Interviewer: The target is a DUF493 domain-containing protein from Bacteroidota: MEPSQFRDLLNENNAWPSVYMFKFICPSDASTIAEVKGLFQGEISDLVMRDSSNGNYVSITIKTRVHDAGEVITYYEKASHIKGLMAL

The starting binder is an antibody Fv: VH: QVQLVQSGAEVKKPGASVKVSCKASGYTFFLGPIHWVRQAPGQGLEWMGWISPYNGYTNYTQMFQGRVTMTRDTSISTAYMEVSRLRSDDTAVYYCARQSEGLDRFLVLAVWGKGTTVTVSS VL: QSALTQPPSASGSPGQSVTISCTGTSSDVGLYDDVSWYQQHPGKAPKLMIYEVSIRPSGVPDRFSGSKSGNTASLTVSGLQAEDEADYYCSSDAGDMTMVFGGGTKLTVL

The predicted pose of the binder on its target:
Amino acid sequence: MEPSQFRDLLNENNAWPSVYMFKFICPSDASTIAEVKGLFQGEISDLVMRDSSNGNYVSITIKTRVHDAGEVITYYEKASHIKGLMAL
Amino acid sequence: QVQLVQSGAEVKKPGASVKVSCKASGYTFFLGPIHWVRQAPGQGLEWMGWISPYNGYTNYTQMFQGRVTMTRDTSISTAYMEVSRLRSDDTAVYYCARQSEGLDRFLVLAVWGKGTTVTVSS
Amino acid sequence: QSALTQPPSASGSPGQSVTISCTGTSSDVGLYDDVSWYQQHPGKAPKLMIYEVSIRPSGVPDRFSGSKSGNTASLTVSGLQAEDEADYYCSSDAGDMTMVFGGGTKLTVL
């Protein structure tokens, strides 16, 4: 992920500060789900979870207030270290 | 509007490789996998796999394990699909496709490229 | 890997309704609402018509509808028009973050 390219796209499509919606797919195990939620430590304004069709994966939608594109990129960068996580 | 623009037609000999590109325009190239689907002449749609531009993770159907490599270049918003050791039965139209923005159903292919025709002949 | 079975062809006259079936197993069709339908005109890319069994994306006419019963999903095209003549494919989640298409149904408008 090229940070400057993504930052430009974020700035073109958003006004800051705003509520940004993150969507992830990860393995449906409690420790991984907790790790994802933990990245947002009390900043979550909305959270929706949905199981995959066979139950092995979970979709996690998190809305949180962010102050700029850099904060969005930082969340994605931190999330990239979680095993089996895909961002949508 | 998100658009997927694919590279042009290719003619290859058996044993060669082909690499098809899929350039995304619009907001969120980095988010959500890009799928590859092929269609041999007169045949149905065949799902090949996906690549996540976010982290480079791939998932291939078992039939294509070992011959397909999917990659991406995030600096130019482009995904690639390469088939090696081509056979005549790899002749097909190859599509890239993805989910619509904001949908958490990544296996729902709302956006499609126009397809790249690959012809494998001796 | 599960296979989705569609009739190879279907037909109807203008103004009629036609239903195309997509039969799978409990794991791909029956238990979960993960069936999508695609329309493909000759020489064109597929177009998403229905997802999650019955949801129409924006821009798809309401004469296209989807449903399921047991392990069979159905696409119904009412008020059939000439431009509806196309191939139709169902798809489903095939497990392990993979998907599968049905074999396709050629719809002819008589």
């Amino acid at each position: 992920m090229e940070p400057s390219q993504f930052r430009d796209l974020l700035n073109e499509n958003n006004a800051w500060p705003s509520v940004y919606m993150f969507k992830f797919i990860c393995p449906s195990d409690a420790s991984t789900i907790a790790e994802v939620k933990g990245l947002f430590q009390g900043e979550i304004s909305d959270l929706v979870m949905r199981d995959s069709s066979n139950g092995n994966y979970v979709s996690i939608t998190i809305k949180t207030r962010v102050h700029d594109a850099g904060e969005v990129i930082t969340y994605y960068e931190k999330a990239s270290h979680i095993k089996g996580l895909m961002a949508l | 509007q998100v658009q997927l623009v694919q590279s042009g037609a290719e003619v290859k000999k058996p044993g060669a490789s082909v690499k098809v590109s899929c350039k995304a325009s619009g907001y969120t190239f980095f988010l959500g996998p890009i799928h590859w689907v092929r269609q041999a002449p007169g045949q149905g749609l065949e799902w090949m796999g996906w690549i996540s531009p976010y982290n480079g993770y791939t998932n291939y159907t078992q039939m294509f394990q070992g011959r397909v490599t999917m990659t991406r270049d995030t600096s130019i918003s482009t995904a690639y699909m390469e088939v090696s050791r081509l056979r005549s039965d790899d002749t097909a139209v190859y599509y890239c496709a993805r989910q619509s923005e904001g949908l958490d159903r990544f296996l729902v292919l709302a956006v499609w490229g126009k397809g790249t025709t690959v012809t494998v002949s001796s | 890997q599960s296979a989705l079975t569609q009739p190879p062809s279907a037909s109807g006259s203008p103004g009629q309704s036609v239903t195309i079936s997509c039969t799978g197993t409990s794991s791909d069709v029956g238990l979960y609402d993960d069936v999508s339908w695609y329309q493909q005109h000759p020489g064109k890319a597929p177009k998403l018509m229905i997802y999650e069994v019955s949801i129409r994306p924006s821009g798809v006419p309401d004469r296209f509808s989807g449903s399921k019963s047991g392990n069979t999903a159905s696409l119904t095209v009412s008020g059939l028009q000439a431009e509806d003549e196309a191939d139709y494919y169902c798809s489903s989640d095939a497990g392990d973050m993979t998907m599968v298409f049905g074999g396709g149904t050629k719809l002819t408008v008589l």

How does it sit on the target?

Designer: Every structure and binding effect here is a computational prediction rather than a laboratory measurement. Residues are numbered sequentially along each chain.

In CDR-H1, heavy Y27 and F30 lie against the target's N-terminal region, heavy L31 meets target Y76, A87 and L88, and heavy G32 makes a backbone-to-backbone hydrogen bond with target A87. Heavy P33, W50, S52 and F106 surround target M86. Heavy D104 forms a salt bridge with target R50, and the light chain reaches the loop around target S53.

Interviewer: Take that as the reference. Which binds more tightly, it or heavy F30→H/Q99→V?

Designer: The reference is predicted to. Heavy F30 rests on target M1 and F6, whereas histidine keeps only F6. In CDR-H3, valine gives up a faint contact with target L88, and heavy P33 also leaves target M86. A smaller, more polar ring may suit the hydrophobic N-terminal patch less well, though either mutation could be responsible.

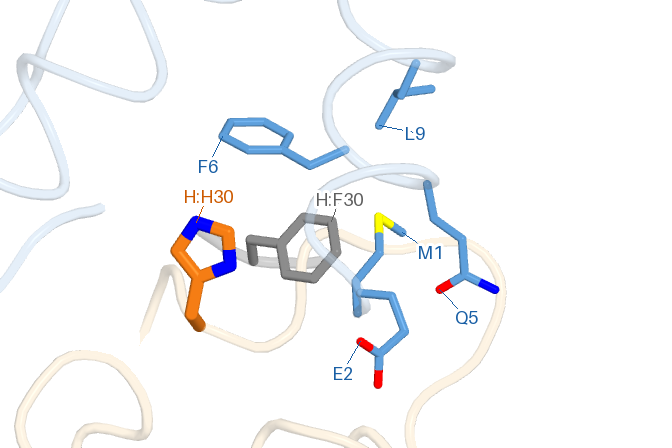
Heavy F30→H beside target M1, F6 and L9, with the old side chain gray, the new one orange and target residues blue. In every panel, a dashed line is a polar contact in that particular model; the description keeps to bonds found in a majority of the models.

Interviewer: Is heavy L31→Y/R105→H likely to make the binder stickier?

Designer: No, it is predicted to be far less sticky. Heavy L31 sat against target Y76, A87 and L88, while heavy R105 in CDR-H3 lay near the like-charged target R50. Easing that repulsion sounds helpful, but the variant cannot be placed reliably on the target, so there are no new contacts to interpret.

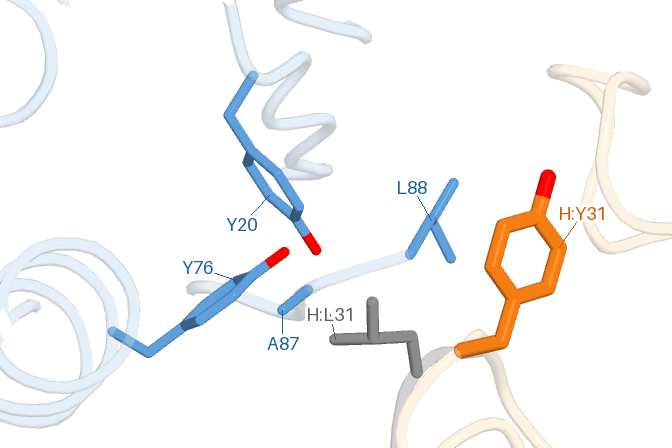
Heavy L31→Y laid onto the earlier pose, with target Y20, Y76, A87 and L88.

Interviewer: With heavy L31→Y/light M97→Q, would it hold on more firmly?

Designer: No, far less firmly in the prediction. Glutamine puts a polar amide where light M97, in CDR-L3, lay against target I25 and Y57. Again no dependable pose emerges. Suspicion falls on the tyrosine these two variants share, although neither isolates it.

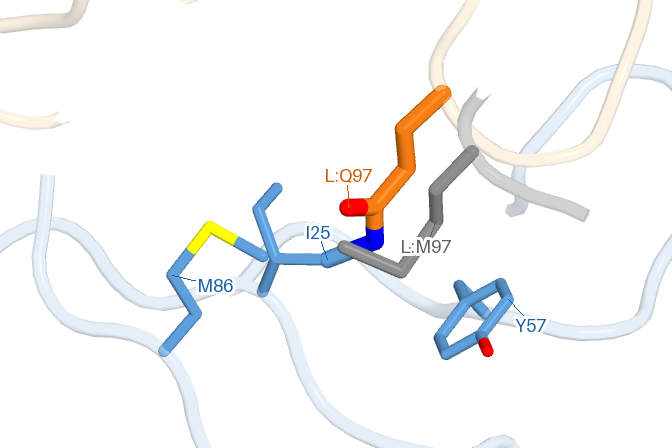
Light M97→Q with target I25, Y57 and M86.

Interviewer: Up, down or flat: binding after heavy Y54→L/L103→S?

Designer: Up, as modelled, and this becomes the reference. In CDR-H2, heavy Y54 touched target M1, Y76, S80 and A87, hydrogen-bonding to the backbones of Y76 and S80. Leucine keeps just the packing on target S80 and A87, while heavy N55 gains a bond to the backbone of target I82. Heavy 103 in CDR-H3 trades a glancing contact with target K23 for one with L88. Perhaps leucine lets its loop settle better, but the contacts do not clearly explain the gain.

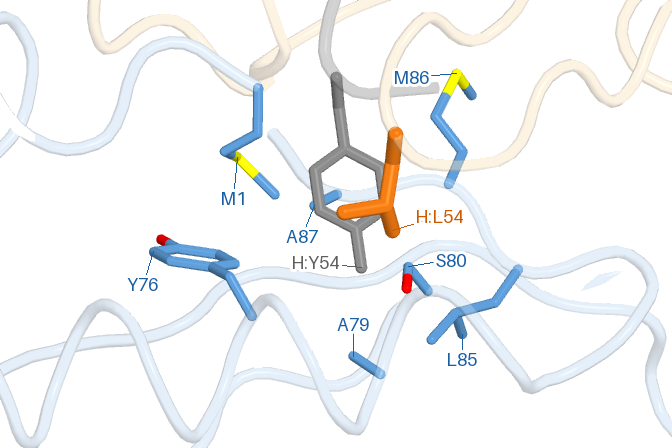
Heavy Y54→L among target M1, Y76, S80 and A87.

Interviewer: Which binds more tightly, heavy Y27→F/N55→D or the new reference?

Designer: The reference, by prediction. Heavy Y27 only grazes target L9 in the reference, and phenylalanine engages target F6, L9 and N13 as the pose shifts. However, heavy N55 had packed against target S80 and bonded to the backbones of I82 and L85, and aspartate keeps none of that. Its charge may be unwelcome beside backbone carbonyls, to which it cannot donate hydrogen bonds.

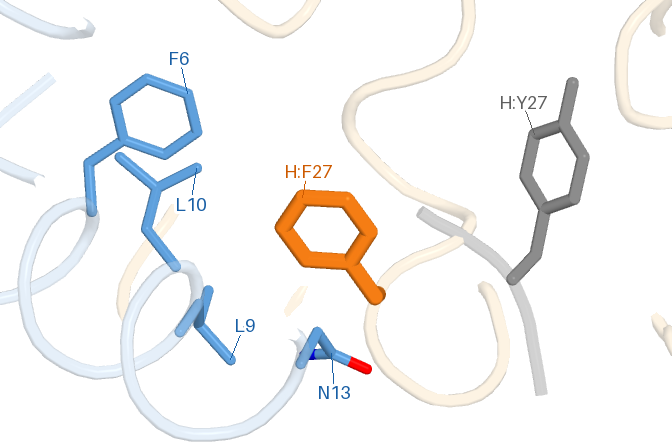
Heavy Y27→F with target F6, L9, L10 and N13, the old binder laid onto the new pose.

Interviewer: Should heavy L31→F/Y57→E make it stickier?

Designer: No, predicted binding is about the same, and the reference stays. Phenylalanine keeps leucine's partners and adds target F6, but heavy F30 loses F6. In CDR-H2, heavy Y57 had leaned on target G84; glutamate bonds to that backbone and lies against target K83. The gains and losses may cancel.

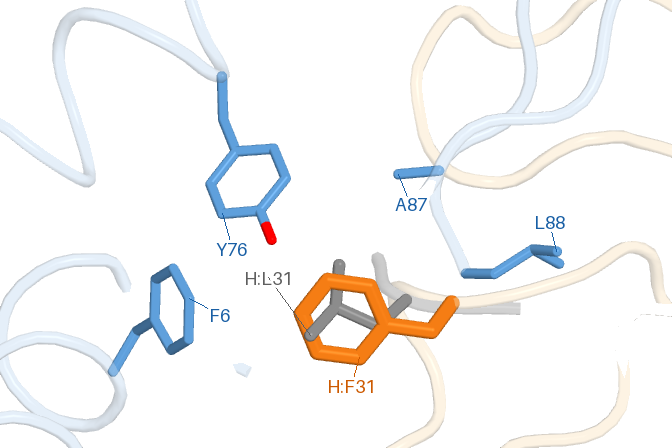
Heavy L31→F with target F6, Y76, A87 and L88.

Interviewer: Would heavy P33→G/L54→D give a firmer hold?

Designer: No, a weaker one is expected. Glycine loses proline's contact with target M86, and aspartate only skims target S80 and A87, where leucine was seated. Heavy N55 also loses its bond to target I82. Both mutations remove nonpolar surface, which new bonds elsewhere to target K23 and S53 apparently cannot offset.

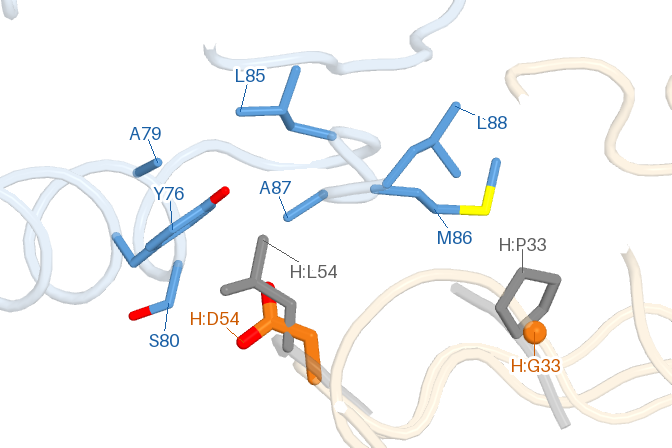
Heavy P33→G/L54→D with target Y76, S80, M86 and A87.

Interviewer: Up, down or flat after heavy L31→Y/S103→T?

Designer: Down, in the prediction. Tyrosine keeps target Y76 and L88 and hydrogen-bonds to Y20, but loses A87, and heavy F30 comes off target Y76. Threonine merely brushes target K23 and L88. Every variant with heavy Y31 has fallen behind while the phenylalanine variant held level, so the hydroxyl may be hard to accommodate.

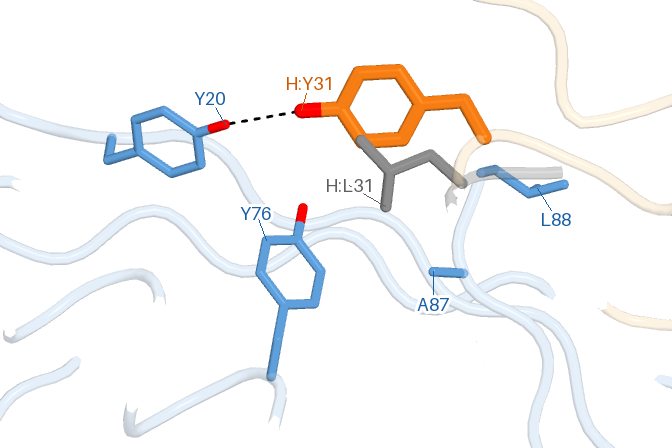
Heavy L31→Y with target Y20, Y76, A87 and L88.

Interviewer: Compare heavy D104→G/light D93→G with the reference. Which binds more tightly?

Designer: The reference does, as computed. There, heavy D104 forms its salt bridge with target K23, and glycine removes it. Light D93 in CDR-L3 loses only a marginal contact with target S53. The missing charge pair is the likelier cause, though two glycines may also loosen the loops.

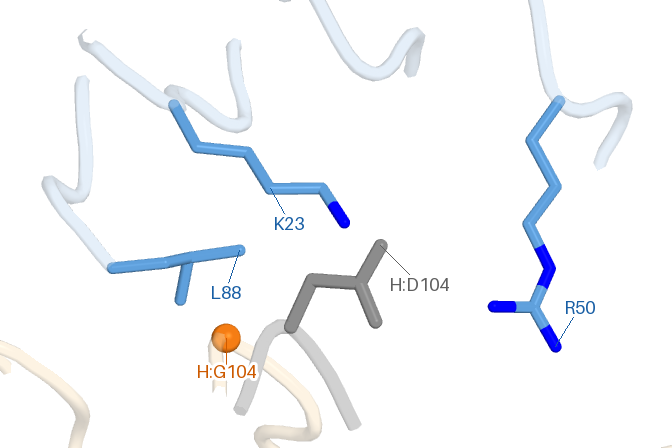
Heavy D104→G with target K23, R50 and L88.

Interviewer: Is heavy L31→M/S52→N likely to be stickier?

Designer: Yes, it is predicted to be, and it becomes the reference. Methionine keeps target Y76, A87 and L88 with a flexible nonpolar chain. In CDR-H2, asparagine retains serine's contact with target M86 and adds a hydrogen bond to the backbone of L85. Heavy F30 also gains target A87, though bonds to target I82 and N56 disappear. Either the amide's longer reach or methionine's adaptable shape could be helping.

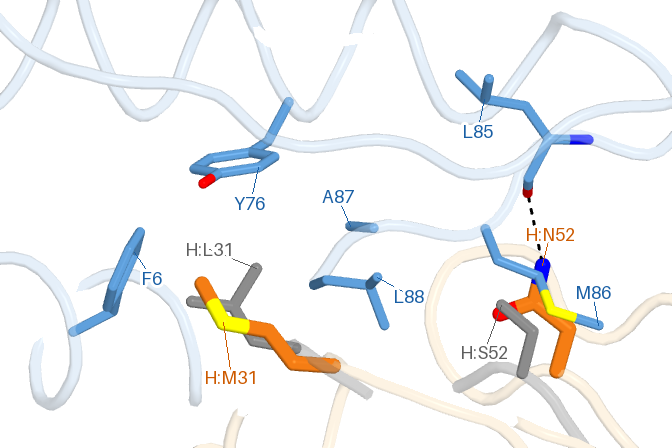
Heavy L31→M/S52→N with target Y76, L85, M86, A87 and L88.

Interviewer: With light Y32→Q/D33→N, would the binder hold on more firmly?

Designer: Yes, more firmly in the model, so this is now the reference. In CDR-L1, tyrosine covered target S53 and N54, while glutamine keeps only N54. Light 33 hardly reaches target S53 before or after. Neutral amides may suit this polar loop, but the contacts leave the improvement unexplained.

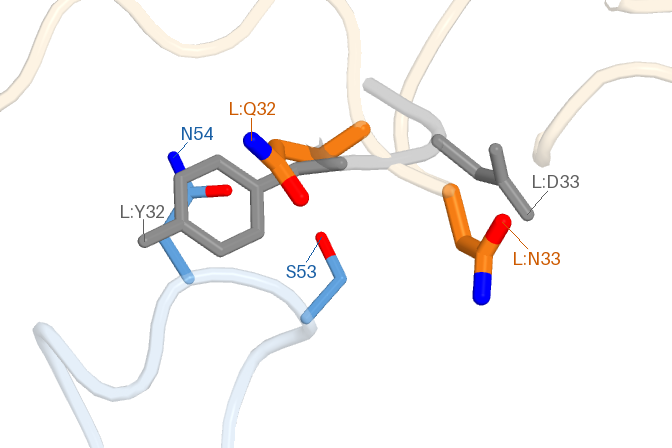
Light Y32→Q/D33→N with target S53 and N54.

Interviewer: Up, down or flat for heavy T28→V/N55→G?

Designer: Predicted binding goes up, and both mutations pass into the reference. Valine in CDR-H1 meets target F6 as threonine did, with a methyl replacing the hydroxyl. Glycine gives up asparagine's packing and backbone bond at target S80, yet heavy L54 gains target A79 and heavy Y57 bonds to the backbone of target H81. Light D93 also bonds to target Y57. Glycine may let CDR-H2 adjust without the charge that aspartate brought, but its share cannot be separated from valine's.

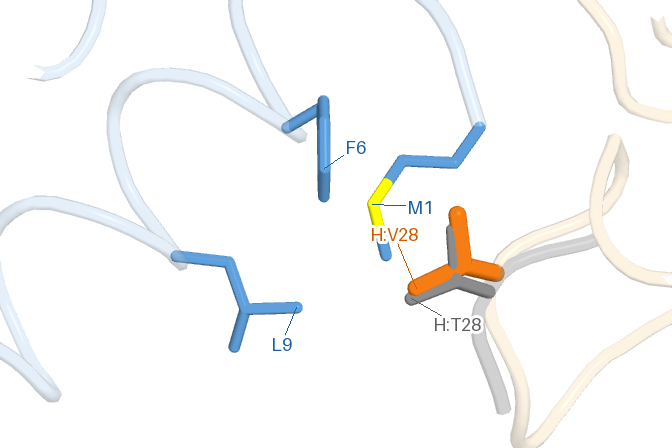
Heavy T28→V with target M1, F6 and L9.

Interviewer: Which is tighter, heavy S103→F/light E52→Y or the reference?

Designer: The prediction favors the reference. Phenylalanine reaches target S59, whereas serine just grazed L88. Tyrosine in CDR-L2 loses glutamate's slight contact with target S53. Light D93 also lets go of target Y57, so the added bulk may disturb neighboring contacts.

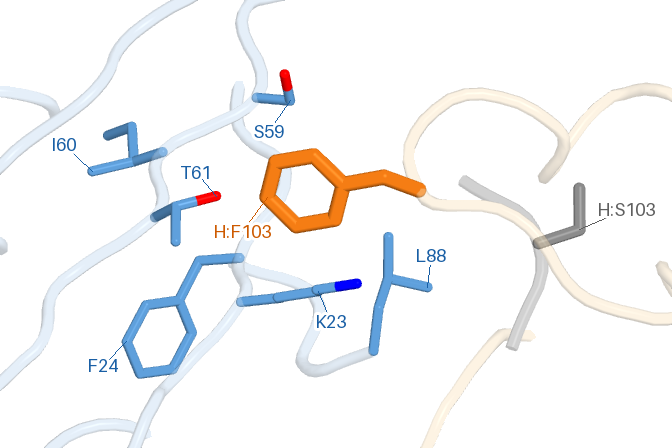
Heavy S103→F with target K23, S59 and L88, the old binder laid onto the new pose.

Interviewer: Is heavy F29→I/N52→H likely to add stickiness?

Designer: No, it is modelled as less sticky. Isoleucine in CDR-H1 drops a faint contact with target M1. Histidine lies on target M86 and bonds to the backbone of A87 instead of L85. The pose shifts, with heavy V28 leaving target F6 and heavy F30 moving from target Y76 and A87 to M1 and L9. The ring may be too bulky for the previous fit.

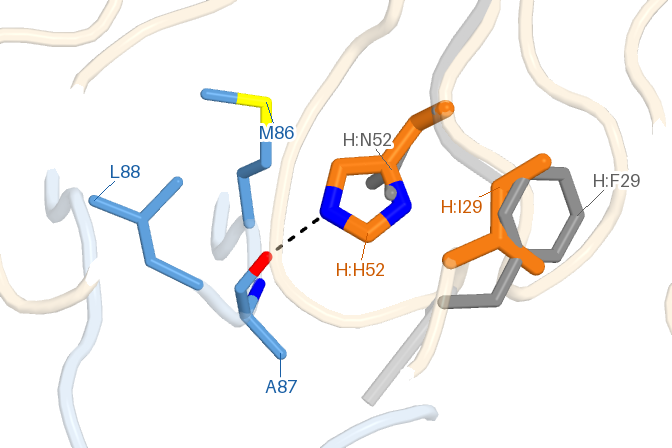
Heavy F29→I/N52→H with target M86, A87 and L88, the old binder laid onto the new pose.

Interviewer: Would heavy N52→L/L54→Y hold the target more firmly?

Designer: No, far less firmly, by prediction. Leucine touches target M86, but its side chain cannot bond to L85. Tyrosine reaches target M1 and Y76, where heavy L54 covered Y76, A79 and S80. The pose shifts again, pulling heavy V28 and F30 from their partners. Losing the bond while enlarging a neighbor plausibly unseats CDR-H2.

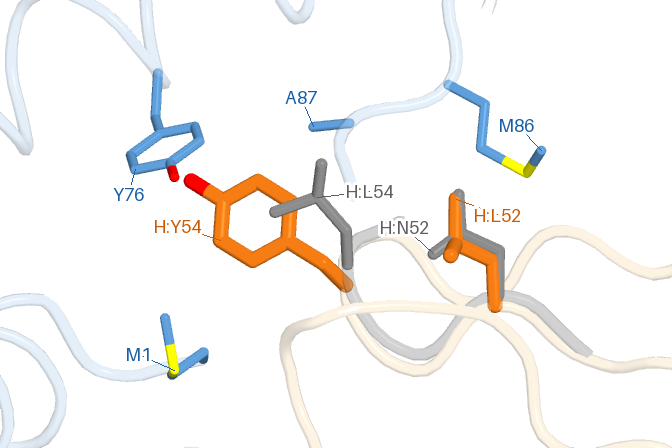
Heavy N52→L/L54→Y with target M1, Y76, M86 and A87, the old binder laid onto the new pose.

Interviewer: Up, down or flat with heavy P33→Y/light D93→N?

Designer: Down, as computed. Tyrosine keeps proline's contact with target M86, but heavy W50 loses its own, perhaps through crowding. Light D93 had hydrogen-bonded to target N56 and Y57, and asparagine holds neither. The salt bridge between heavy D104 and target R50 goes too.

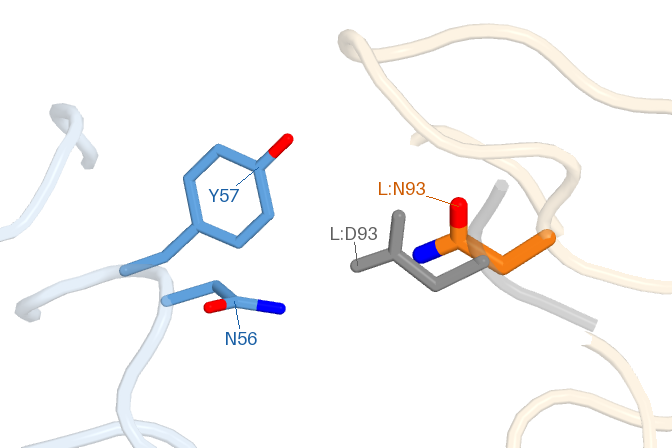
Light D93→N with target N56 and Y57.

Interviewer: Which design comes out best overall?

Designer: The one carrying heavy T28→V/L31→M/S52→N/Y54→L/N55→G/L103→S and light Y32→Q/D33→N. It is predicted to bind far better than the start, with a confidently modelled interface: VH: QVQLVQSGAEVKKPGASVKVSCKASGYVFFMGPIHWVRQAPGQGLEWMGWINPLGGYTNYTQMFQGRVTMTRDTSISTAYMEVSRLRSDDTAVYYCARQSEGSDRFLVLAVWGKGTTVTVSS VL: QSALTQPPSASGSPGQSVTISCTGTSSDVGLQNDVSWYQQHPGKAPKLMIYEVSIRPSGVPDRFSGSKSGNTASLTVSGLQAEDEADYYCSSDAGDMTMVFGGGTKLTVL

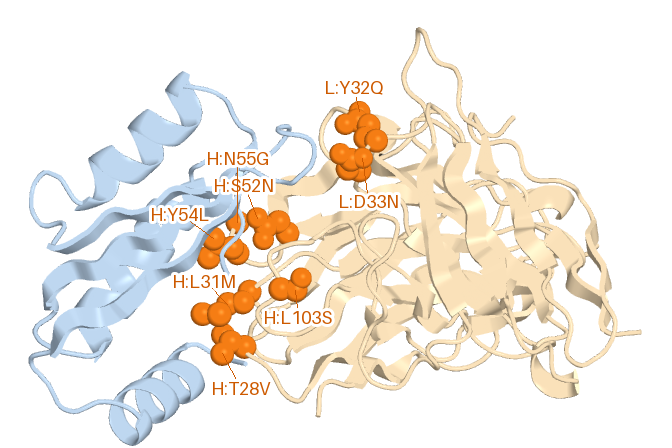
The whole final complex, with the target pale blue, the binder pale orange and side chains that differ from the start as orange spheres.

Interviewer: What does this target want from a binder?

Designer: The predictions favor nonpolar side chains at heavy 28, 30 and 31 against target F6, Y76, A87 and L88, with heavy P33, W50 and F106 and light M97 enclosing target M86. They favor hydrogen bonds to the target's backbone from heavy G32, N52 and Y57, alongside leucine at heavy 54 and glycine at heavy 55. On the polar side, they favor an acid at heavy 104 near target K23 and R50, and light Q32, N33, D34 and D93 along target S53 to Y57.

Because the mutations came in pairs, these preferences remain inferences. The predictions argue against tyrosine at heavy 31, aspartate at heavy 54 or 55, histidine or leucine at heavy 52, and giving up heavy P33, heavy D104 or light D93.